A nanobody against a DUF4258 domain-containing protein from Sphingobacteriaceae

Target sequence: MDFIFSNHALQQINLRNISSKTVERIMENTDQILKQENKLIYQSLIRGDDKDYLIRIFVNHLVDPAVIITAYKTSKINKYL

Starting nanobody sequence: QVQLVETGGGLVQPGGSLKLSCAASGSISSFGTVGWYRQAPGKQRELVATMFRTGATTSEDSVKGRFTISRDNAKNTVYLQMNSLKPEDTAVYYCNAGEGGPSGTQYWGQGTQVTVSS

The two are predicted to dock like this:
């Protein structure tokens, strides 16, 4: 699937200290894809300096190329599995 | 495309052990996640344990220290070792596996009943 970042997504990952390179790697080879309403959520476990995080990437897949809407990371891993 | 079939459920006394198996009809070595969920009567399905592609695992707090997820890629099988079983562990246990990559497909088994009762 080809994808692009929205301007909103670029701002959000910068504020949350998630590199666009990390998001691109997850989009290419993710741990899990969930479907929620009209969106896909690509998510992967990433080892951080102090603990593990789940990075969750929200994608509008109803357009071509698909658009990355936003992403965030959370330590509450089990909540989103 | 891939079928998952759970086995190993049954009736067991409190404090007992069971080992669940989840046989896949195809290779699971490239899956991003494999995992076990459970659903008790009248409750929502809940996570039990997940294994990520890296081998890292996570589990629900109530089963930590008692349940262990593992996999054998040569046999295309996922396991759940359940020790120190309690009545609240009574549920139908489901195997789940997900392909990584942009079109990822998730697969679910049909479930196996585990009943913990004296």
């Amino acid at each position: 699937m080809d994808f692009i970042f929205s301007n909103h997504a670029l701002q959000q990952i910068n504020l949350r200290n998630i590199s666009s390179k990390t998001v691109e790697r997850i989009m290419e080879n993710t741990d899990q894809i969930l479907k929620q309403e009209n969106k896909l959520i690509y998510q992967s476990l990433i080892r951080g300096d102090d603990k593990d995080y789940l990075i969750r990437i929200f994608v509008n897949h109803l357009v071509d190329p698909a658009v990355i809407i936003t992403a965030y990371k959370t330590s509450k891993i089990n909540k989103y599995l | 495309q891939v079928q998952l079939v759970e086995t190993g459920g049954g009736l067991v006394q409190p404090g007992g052990s069971l080992k669940l198996s989840c046989a896949a009809s195809g290779s699971i070595s490239s899956f991003g996640t494999v995992g076990w969920y459970r659903q008790a009567p009248g409750k929502q399905r809940e996570l039990v344990a997940t294994m990520f592609r890296t081998g890292a695992t996570t589990s629900e707090d109530s089963v930590k220290g008692r349940f262990t997820i593992s996999r054998d890629n040569a046999k295309n099988t996922v396991y759940l070792q359940m020790n120190s079983l309690k009545p609240e562990d009574t549920a139908v246990y489901y195997c789940n596996a997900g392909e990584g990559g942009p079109s990822g497909t998730q697969y679910w088994g049909q479930g196996t009943q585990v009943t913990v009762s004296s």

The site on the target combined strand residues such as Asp31, Ile33 and Leu45, loop residues Asn29, Thr30 and Leu81, and helical Asn78. Initially, the binder's Phe52 lay against Asp31, Leu45 and Leu81, its Arg53 formed a salt bridge with Asp31, and its Thr58 and Ser59 hydrogen-bonded to Asn78. Numbering runs sequentially along each chain, without an antibody scheme. Every structure and binding effect described here was computed, not measured. Each mutant was built from, and compared with, the best design so far, called the incumbent.

With histidine in place of the binder's Gly32, tyrosine for Gly100, leucine for Gly101 and glycine for Gln106, predicted affinity was lower. All these positions had only grazed the target, around Glu28 to Ile33. The mutant had no reliable docked structure, perhaps because large side chains crowded places where glycine had fitted.

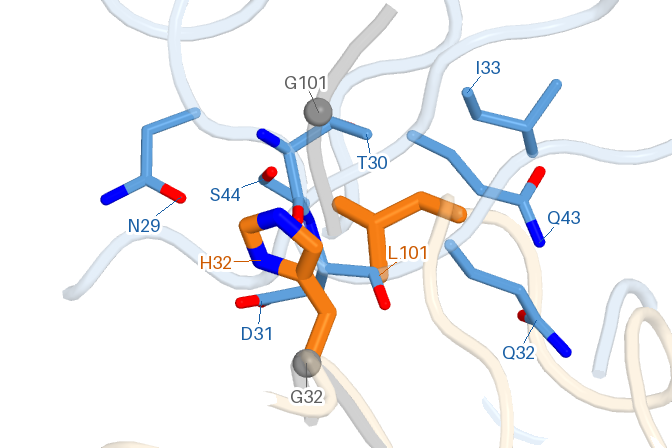
Leu101 and His32, overlaid on the earlier pose near target Asn29 to Ile33, with old side chains gray, new ones orange and target residues blue. Only one of the repeated predictions is pictured each time, with dashes for its possible hydrogen bonds; the text counts only contacts that most of the models share.

The computed affinity conferred by valine in place of the binder's Ala56, threonine for Ser59, valine for Gly104 and threonine for Gln106 trailed the incumbent's. Of these, only Ser59 had made a definite contact, through its backbone to the target's Asn78. The new pose was uncertain, leaving the cause unresolved.

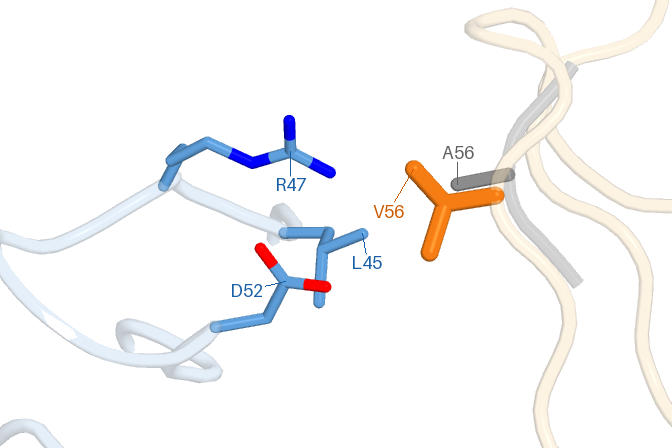
Valine in place of Ala56, beside target Leu45, Arg47 and Asp52.

A binder with serine in place of Thr54, leucine for Ala56, serine for Thr58 and proline for Gly100 was expected to bind more avidly, and became the incumbent. Whereas alanine had skimmed the target's Leu45 and Arg47, leucine nestled against both and reached Ile46 and Asp52, plausibly burying more nonpolar surface. Ser58 retained the hydrogen bond to Asn78, while Ser54 and Pro100 made light contact. The gain belonged to the whole set.

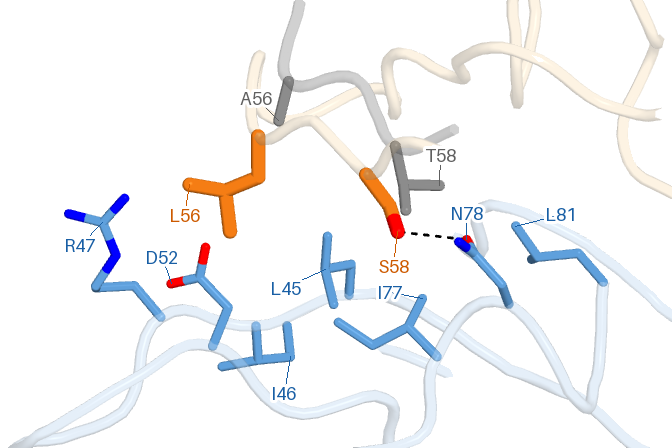
Leu56 and Ser58 with target Leu45, Ile46, Arg47, Asp52, Ile77, Asn78 and Leu81.

Tyrosine in place of the binder's Ser59, with asparagine for Pro100, was predicted to compromise binding severely. Tyr59 kept the backbone bond to the target's Asn78, and Asn100 added a hydrogen bond to the Thr30 backbone. However, Leu56 lost its packing on target Ile46, and Pro102 on target Ile33. The added bond apparently could not compensate.

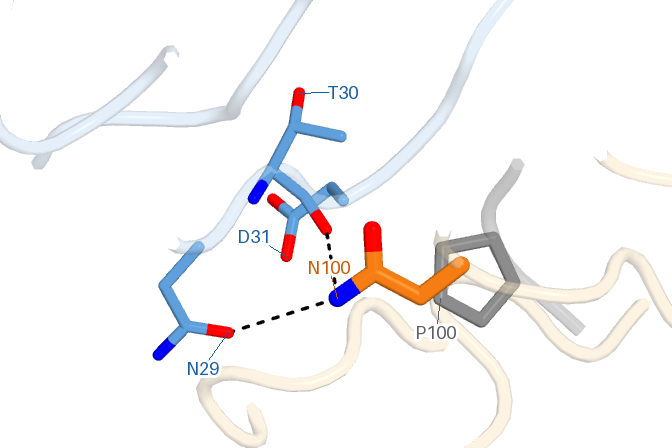
Asparagine in place of Pro100, near target Asn29, Thr30 and Asp31.

The thing to know about lysine in place of the binder's Gly98 is that it greatly strengthened the modelled interaction, and was carried forward. Glycine had made no consistent contact, and lysine only brushed the target's Gln32 and Leu81. Nearby, though, Pro100 gained a backbone-to-backbone hydrogen bond with target Ile33. Replacing a flexible glycine may have helped position the CDR3 loop, since lysine's own contacts hardly explained the gain.

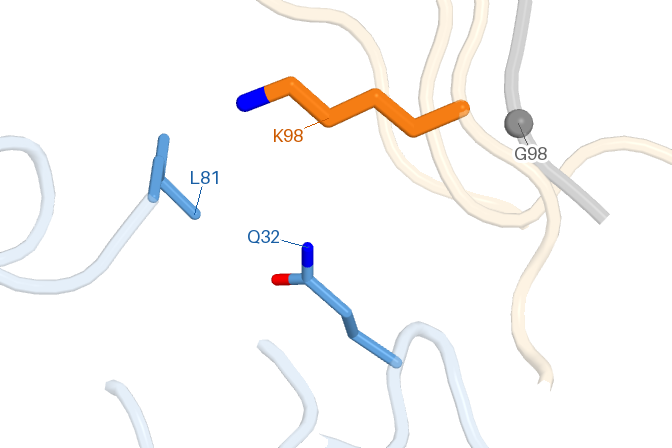
Lysine in place of Gly98, with target Gln32 and Leu81.

Once the binder had serine in place of Phe52 and phenylalanine in place of Leu56, predicted affinity was far lower. The Phe52 ring had spanned the target's Asp31, Leu45, Ile77 and Leu81, a largely hydrophobic surface that small, polar serine would cover poorly. The fitted leucine was gone too, and no dependable pose emerged.

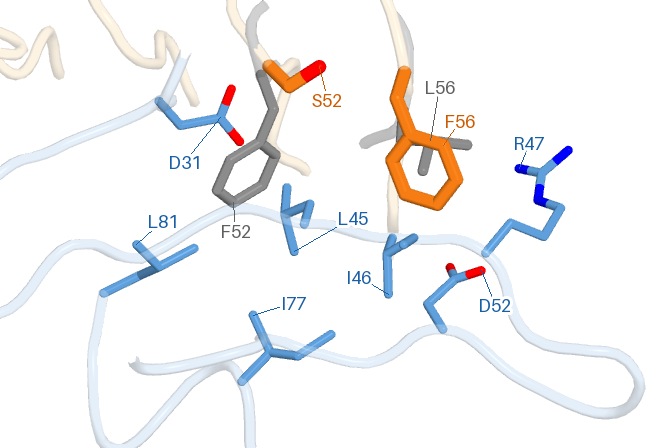
Phe56 and Ser52 with target Asp31, Leu45 to Arg47, Asp52, Ile77 and Leu81.

With valine in place of the binder's Thr50 and threonine for each of Arg53, Pro100 and Pro102, computed affinity fell well short of the incumbent's. Val50 still rested on the target's Leu81, and the threonines all found partners, but Thr53 lacked arginine's hydrogen bond to Asn29. Losing a positive charge near target Asp31, or the stiffness of the prolines, could have outweighed the new contacts.

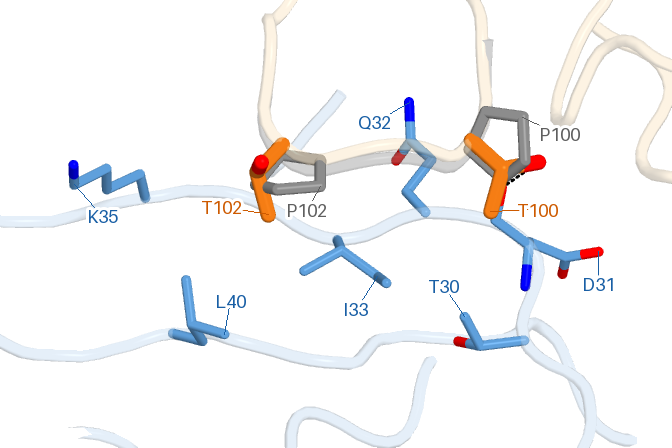
Thr100 and Thr102 beside target Thr30 to Ile33, Lys35 and Leu40.

The mutant with isoleucine in place of Gly32, methionine for Phe52, tyrosine for Ser54 and glutamate for Pro102 was expected to bind much less avidly. It could not be placed with confidence. The binder had given up its ring against the target's Leu45 and Leu81 and put a charge where proline had met Ile33, but no single mutation could be blamed.

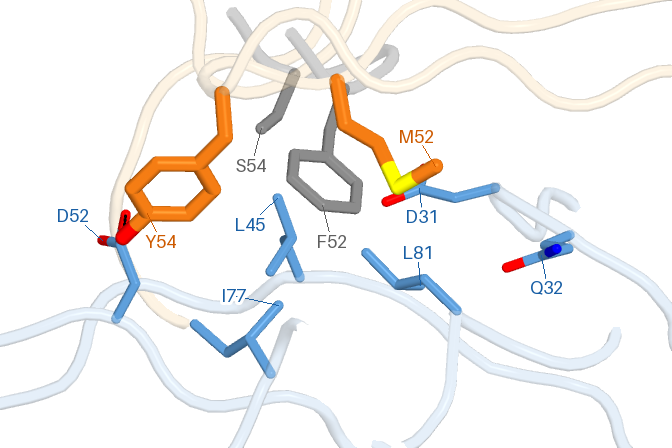
Met52 and Tyr54 with target Asp31, Gln32, Leu45, Asp52, Ile77 and Leu81.

Putting arginine in place of the binder's Ser58 badly impaired predicted binding. Arginine preserved the hydrogen bond to the target's Asn78 and added packing on Leu45 and Ile77. Meanwhile, the binder's Leu47, Thr50 and Phe52 lost their packing on Asn78, Leu81 and Ile77, respectively. The long side chain seemed to win its contacts at its neighbours' expense.

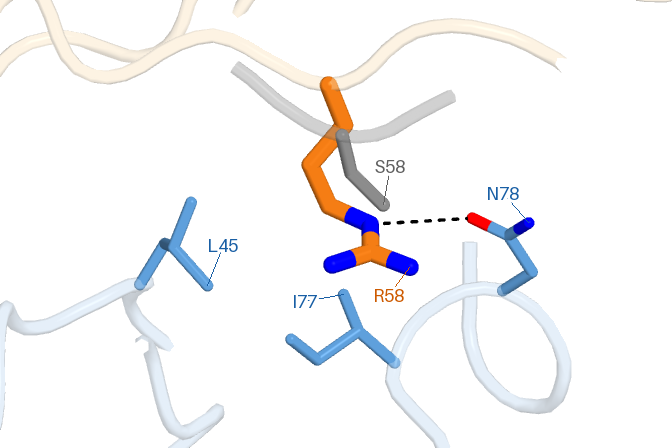
Arginine in place of Ser58, among target Leu45, Ile77 and Asn78.

Glycine in place of both Ser58 and Pro100 in the binder sharply weakened the modelled interaction. The pair removed the hydroxyl available to the target's Asn78 and the ring constraining the backbone opposite Ile33. Extra flexibility may have hurt, but the pose was too doubtful to tell.

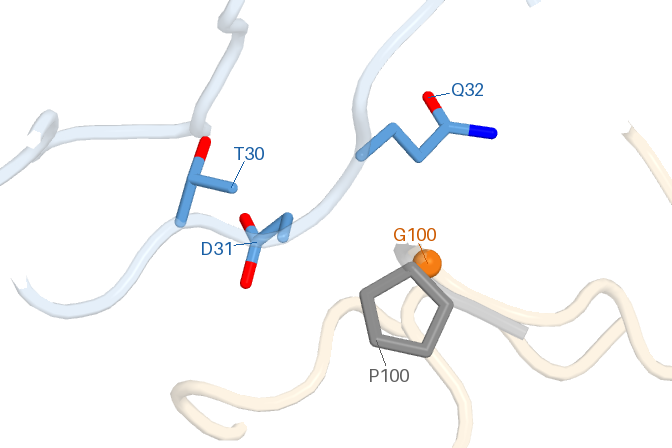
Glycine in place of Pro100, near target Thr30, Asp31 and Gln32.

With threonine in place of the binder's Ser58 and glycine in place of Pro100, predicted affinity was much lower. Both were returns to starting residues. The hydrogen bonds to the target's Asn78 and Ile33 survived, and Thr58 reached Ile77, although the binder's Arg53 traded packing on Asp31 for a bond to the Thr30 backbone. Contacts explained little here, but at least one of Ser58 and Pro100 evidently mattered.

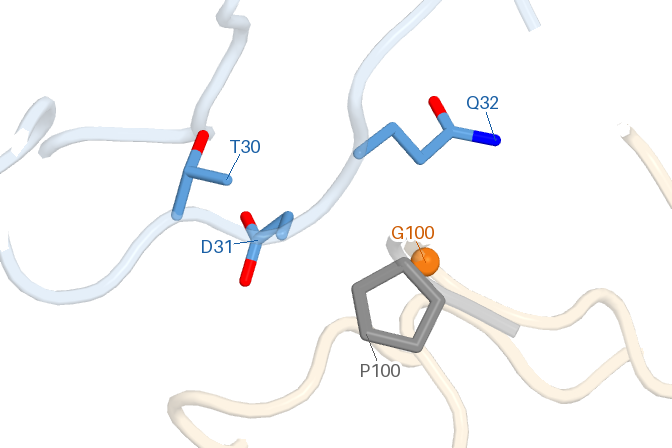
Gly100 replacing proline, with target Thr30, Asp31 and Gln32.

The computed affinity conferred by leucine in place of the binder's Gly32 lagged far behind the incumbent's. Glycine had only skimmed the target's Asp31, yet this mutation alone left no credible pose. Like the earlier mutants bearing histidine or isoleucine here, it suggested either little room for a side chain or a backbone shape that needed glycine.

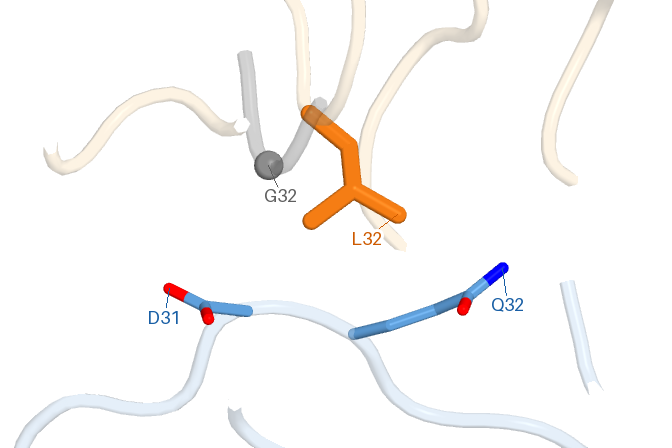
Leucine in place of Gly32, beside target Asp31 and Gln32.

A binder with proline in place of Ser59 and threonine in place of Gly101 was expected to bind more avidly, and took over as incumbent. Ser59 had by then drifted to a glancing contact with the target's Asn78. Pro59 restored the backbone hydrogen bond, and neighbouring Glu60 now packed against and hydrogen-bonded to Asn78. Thr101, like glycine, just brushed target Ile33. Pro100 gained packing on target Thr30 but lost its bond to Ile33, while Phe52 and Pro102 slipped off target Ile77 and Lys35, respectively. Proline may have steadied the segment facing Asn78, though neither mutation was tested alone.

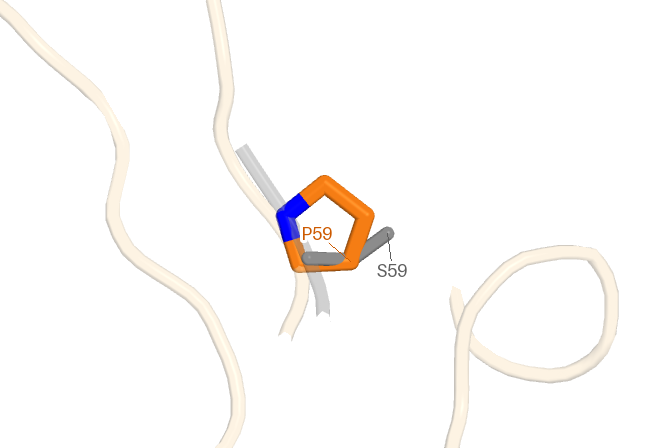
Proline in place of Ser59, with no target residue near enough to be drawn.

Aspartate in place of the binder's Gly32, leucine for Phe52 and methionine for both Arg53 and Pro102 heavily compromised predicted binding. The pose was again unreliable. Besides losing the aromatic ring and a glycine, the binder had removed a positive charge and added a negative one near the target's Asp31, which could have caused repulsion.

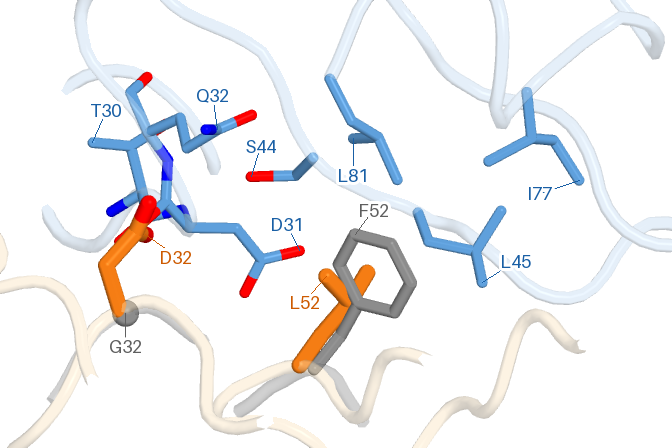
Leu52 and Asp32, overlaid on the earlier pose near target Thr30 to Gln32, Leu45, Ile77 and Leu81.

Methionine in place of the binder's Thr101 greatly weakened the modelled interaction. Both residues made only marginal contact with the target's Ile33, and the binder's Thr33 and Phe52 actually gained packing on Gln32 and Ile77, respectively. The contacts did not account for the loss.

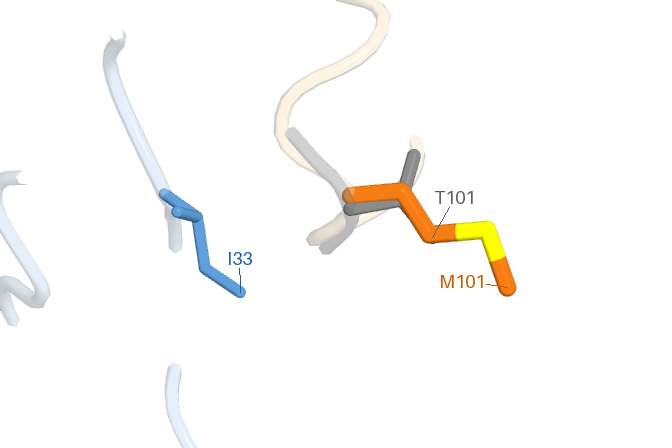
Methionine in place of Thr101, near target Ile33.

Once the binder carried phenylalanine in place of Leu56 as its only new mutation, predicted affinity was far lower. The ring still met the target's Leu45 and Arg47, but lost leucine's packing on Ile46 and Asp52. Shape appeared to matter more than hydrophobic bulk, with a flat ring fitting less well than leucine's forked tip.

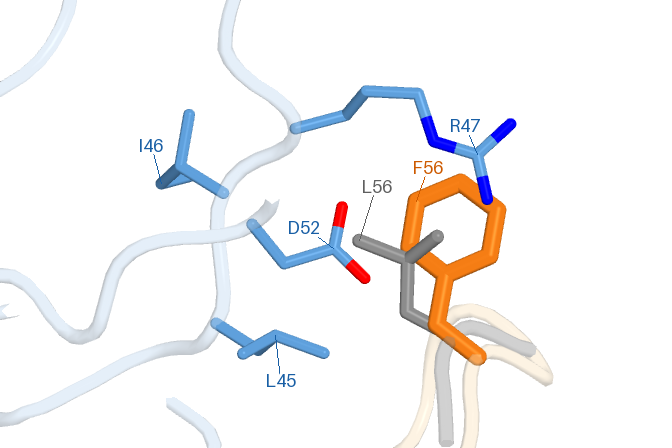
Phenylalanine in place of Leu56, with target Leu45, Ile46, Arg47 and Asp52.

With isoleucine in place of the binder's Leu56 and tryptophan in place of Pro59, computed affinity trailed the incumbent's by a wide margin. Isoleucine, which branches nearer the backbone, missed the target's Ile46. Trp59 kept the backbone bond to Asn78, but the binder's Glu60 lost its hydrogen bond there, and Leu47 and Thr50 came away from Asn78 and Leu81, respectively. Either mutation could have been responsible.

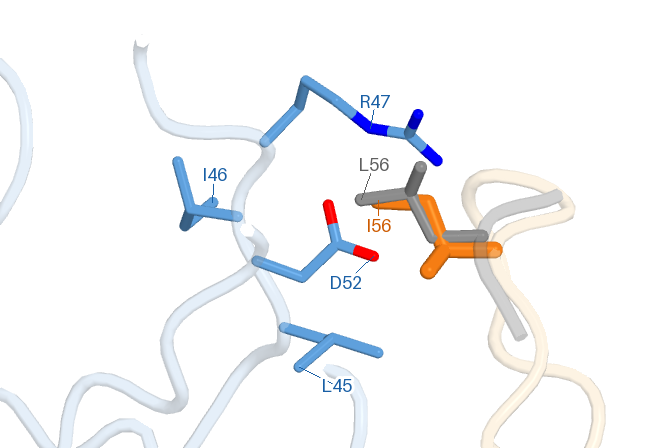
Isoleucine in place of Leu56, beside target Leu45, Ile46, Arg47 and Asp52.

The binder with alanine in place of Pro102 was expected to bind about as avidly as the incumbent, which was retained. Proline had pressed against the target's Ile33 and Leu40, whereas alanine touched them and Lys35 only lightly. That packing therefore seemed to contribute little.

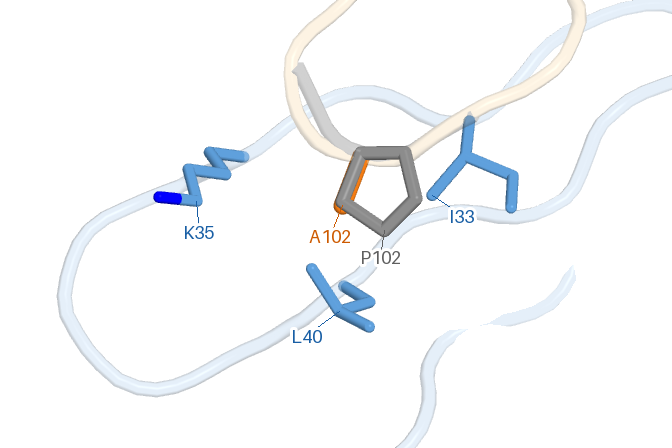
Alanine in place of Pro102, with target Ile33, Lys35 and Leu40.

The best design overall carried Ser54, Leu56, Ser58, Pro59, Lys98, Pro100 and Thr101. It had a confidently modelled interface and was predicted to bind far better than the starting nanobody.

Final sequence: QVQLVETGGGLVQPGGSLKLSCAASGSISSFGTVGWYRQAPGKQRELVATMFRSGLTSPEDSVKGRFTISRDNAKNTVYLQMNSLKPEDTAVYYCNAKEPTPSGTQYWGQGTQVTVSS

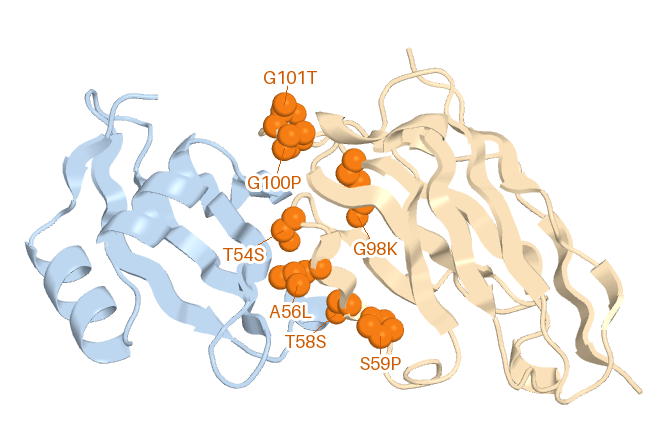
The whole final complex, with the target pale blue, the binder pale orange and side chains that differ from the start shown as orange spheres.

Against this target, the predictions favored close hydrophobic fit around its Leu45, with the binder's Leu56 reaching Ile46, Arg47 and Asp52, and Phe52 spanning Asp31, Leu45 and Leu81. The target's Asn78 was best met by small, polar Ser58, the Pro59 backbone and Glu60, while the binder's Arg53 suited Asn29 and Asp31. Support for Phe52 and Arg53 came only from contacts and combined mutations. In CDR3, the predictions favored lysine at 98 despite its light contact, along with proline at 100 and threonine at 101, while 102 accepted proline or alanine.

They disfavored replacing the binder's Gly32, and introducing phenylalanine at 56, arginine at 58 or methionine at 101. Mutants with aromatic residues at 59, or without proline at 100, also fared poorly, though always alongside other mutations. Above all, the predictions favored side chains that fitted without disturbing their neighbours, since extra contacts alone were no guarantee of improvement.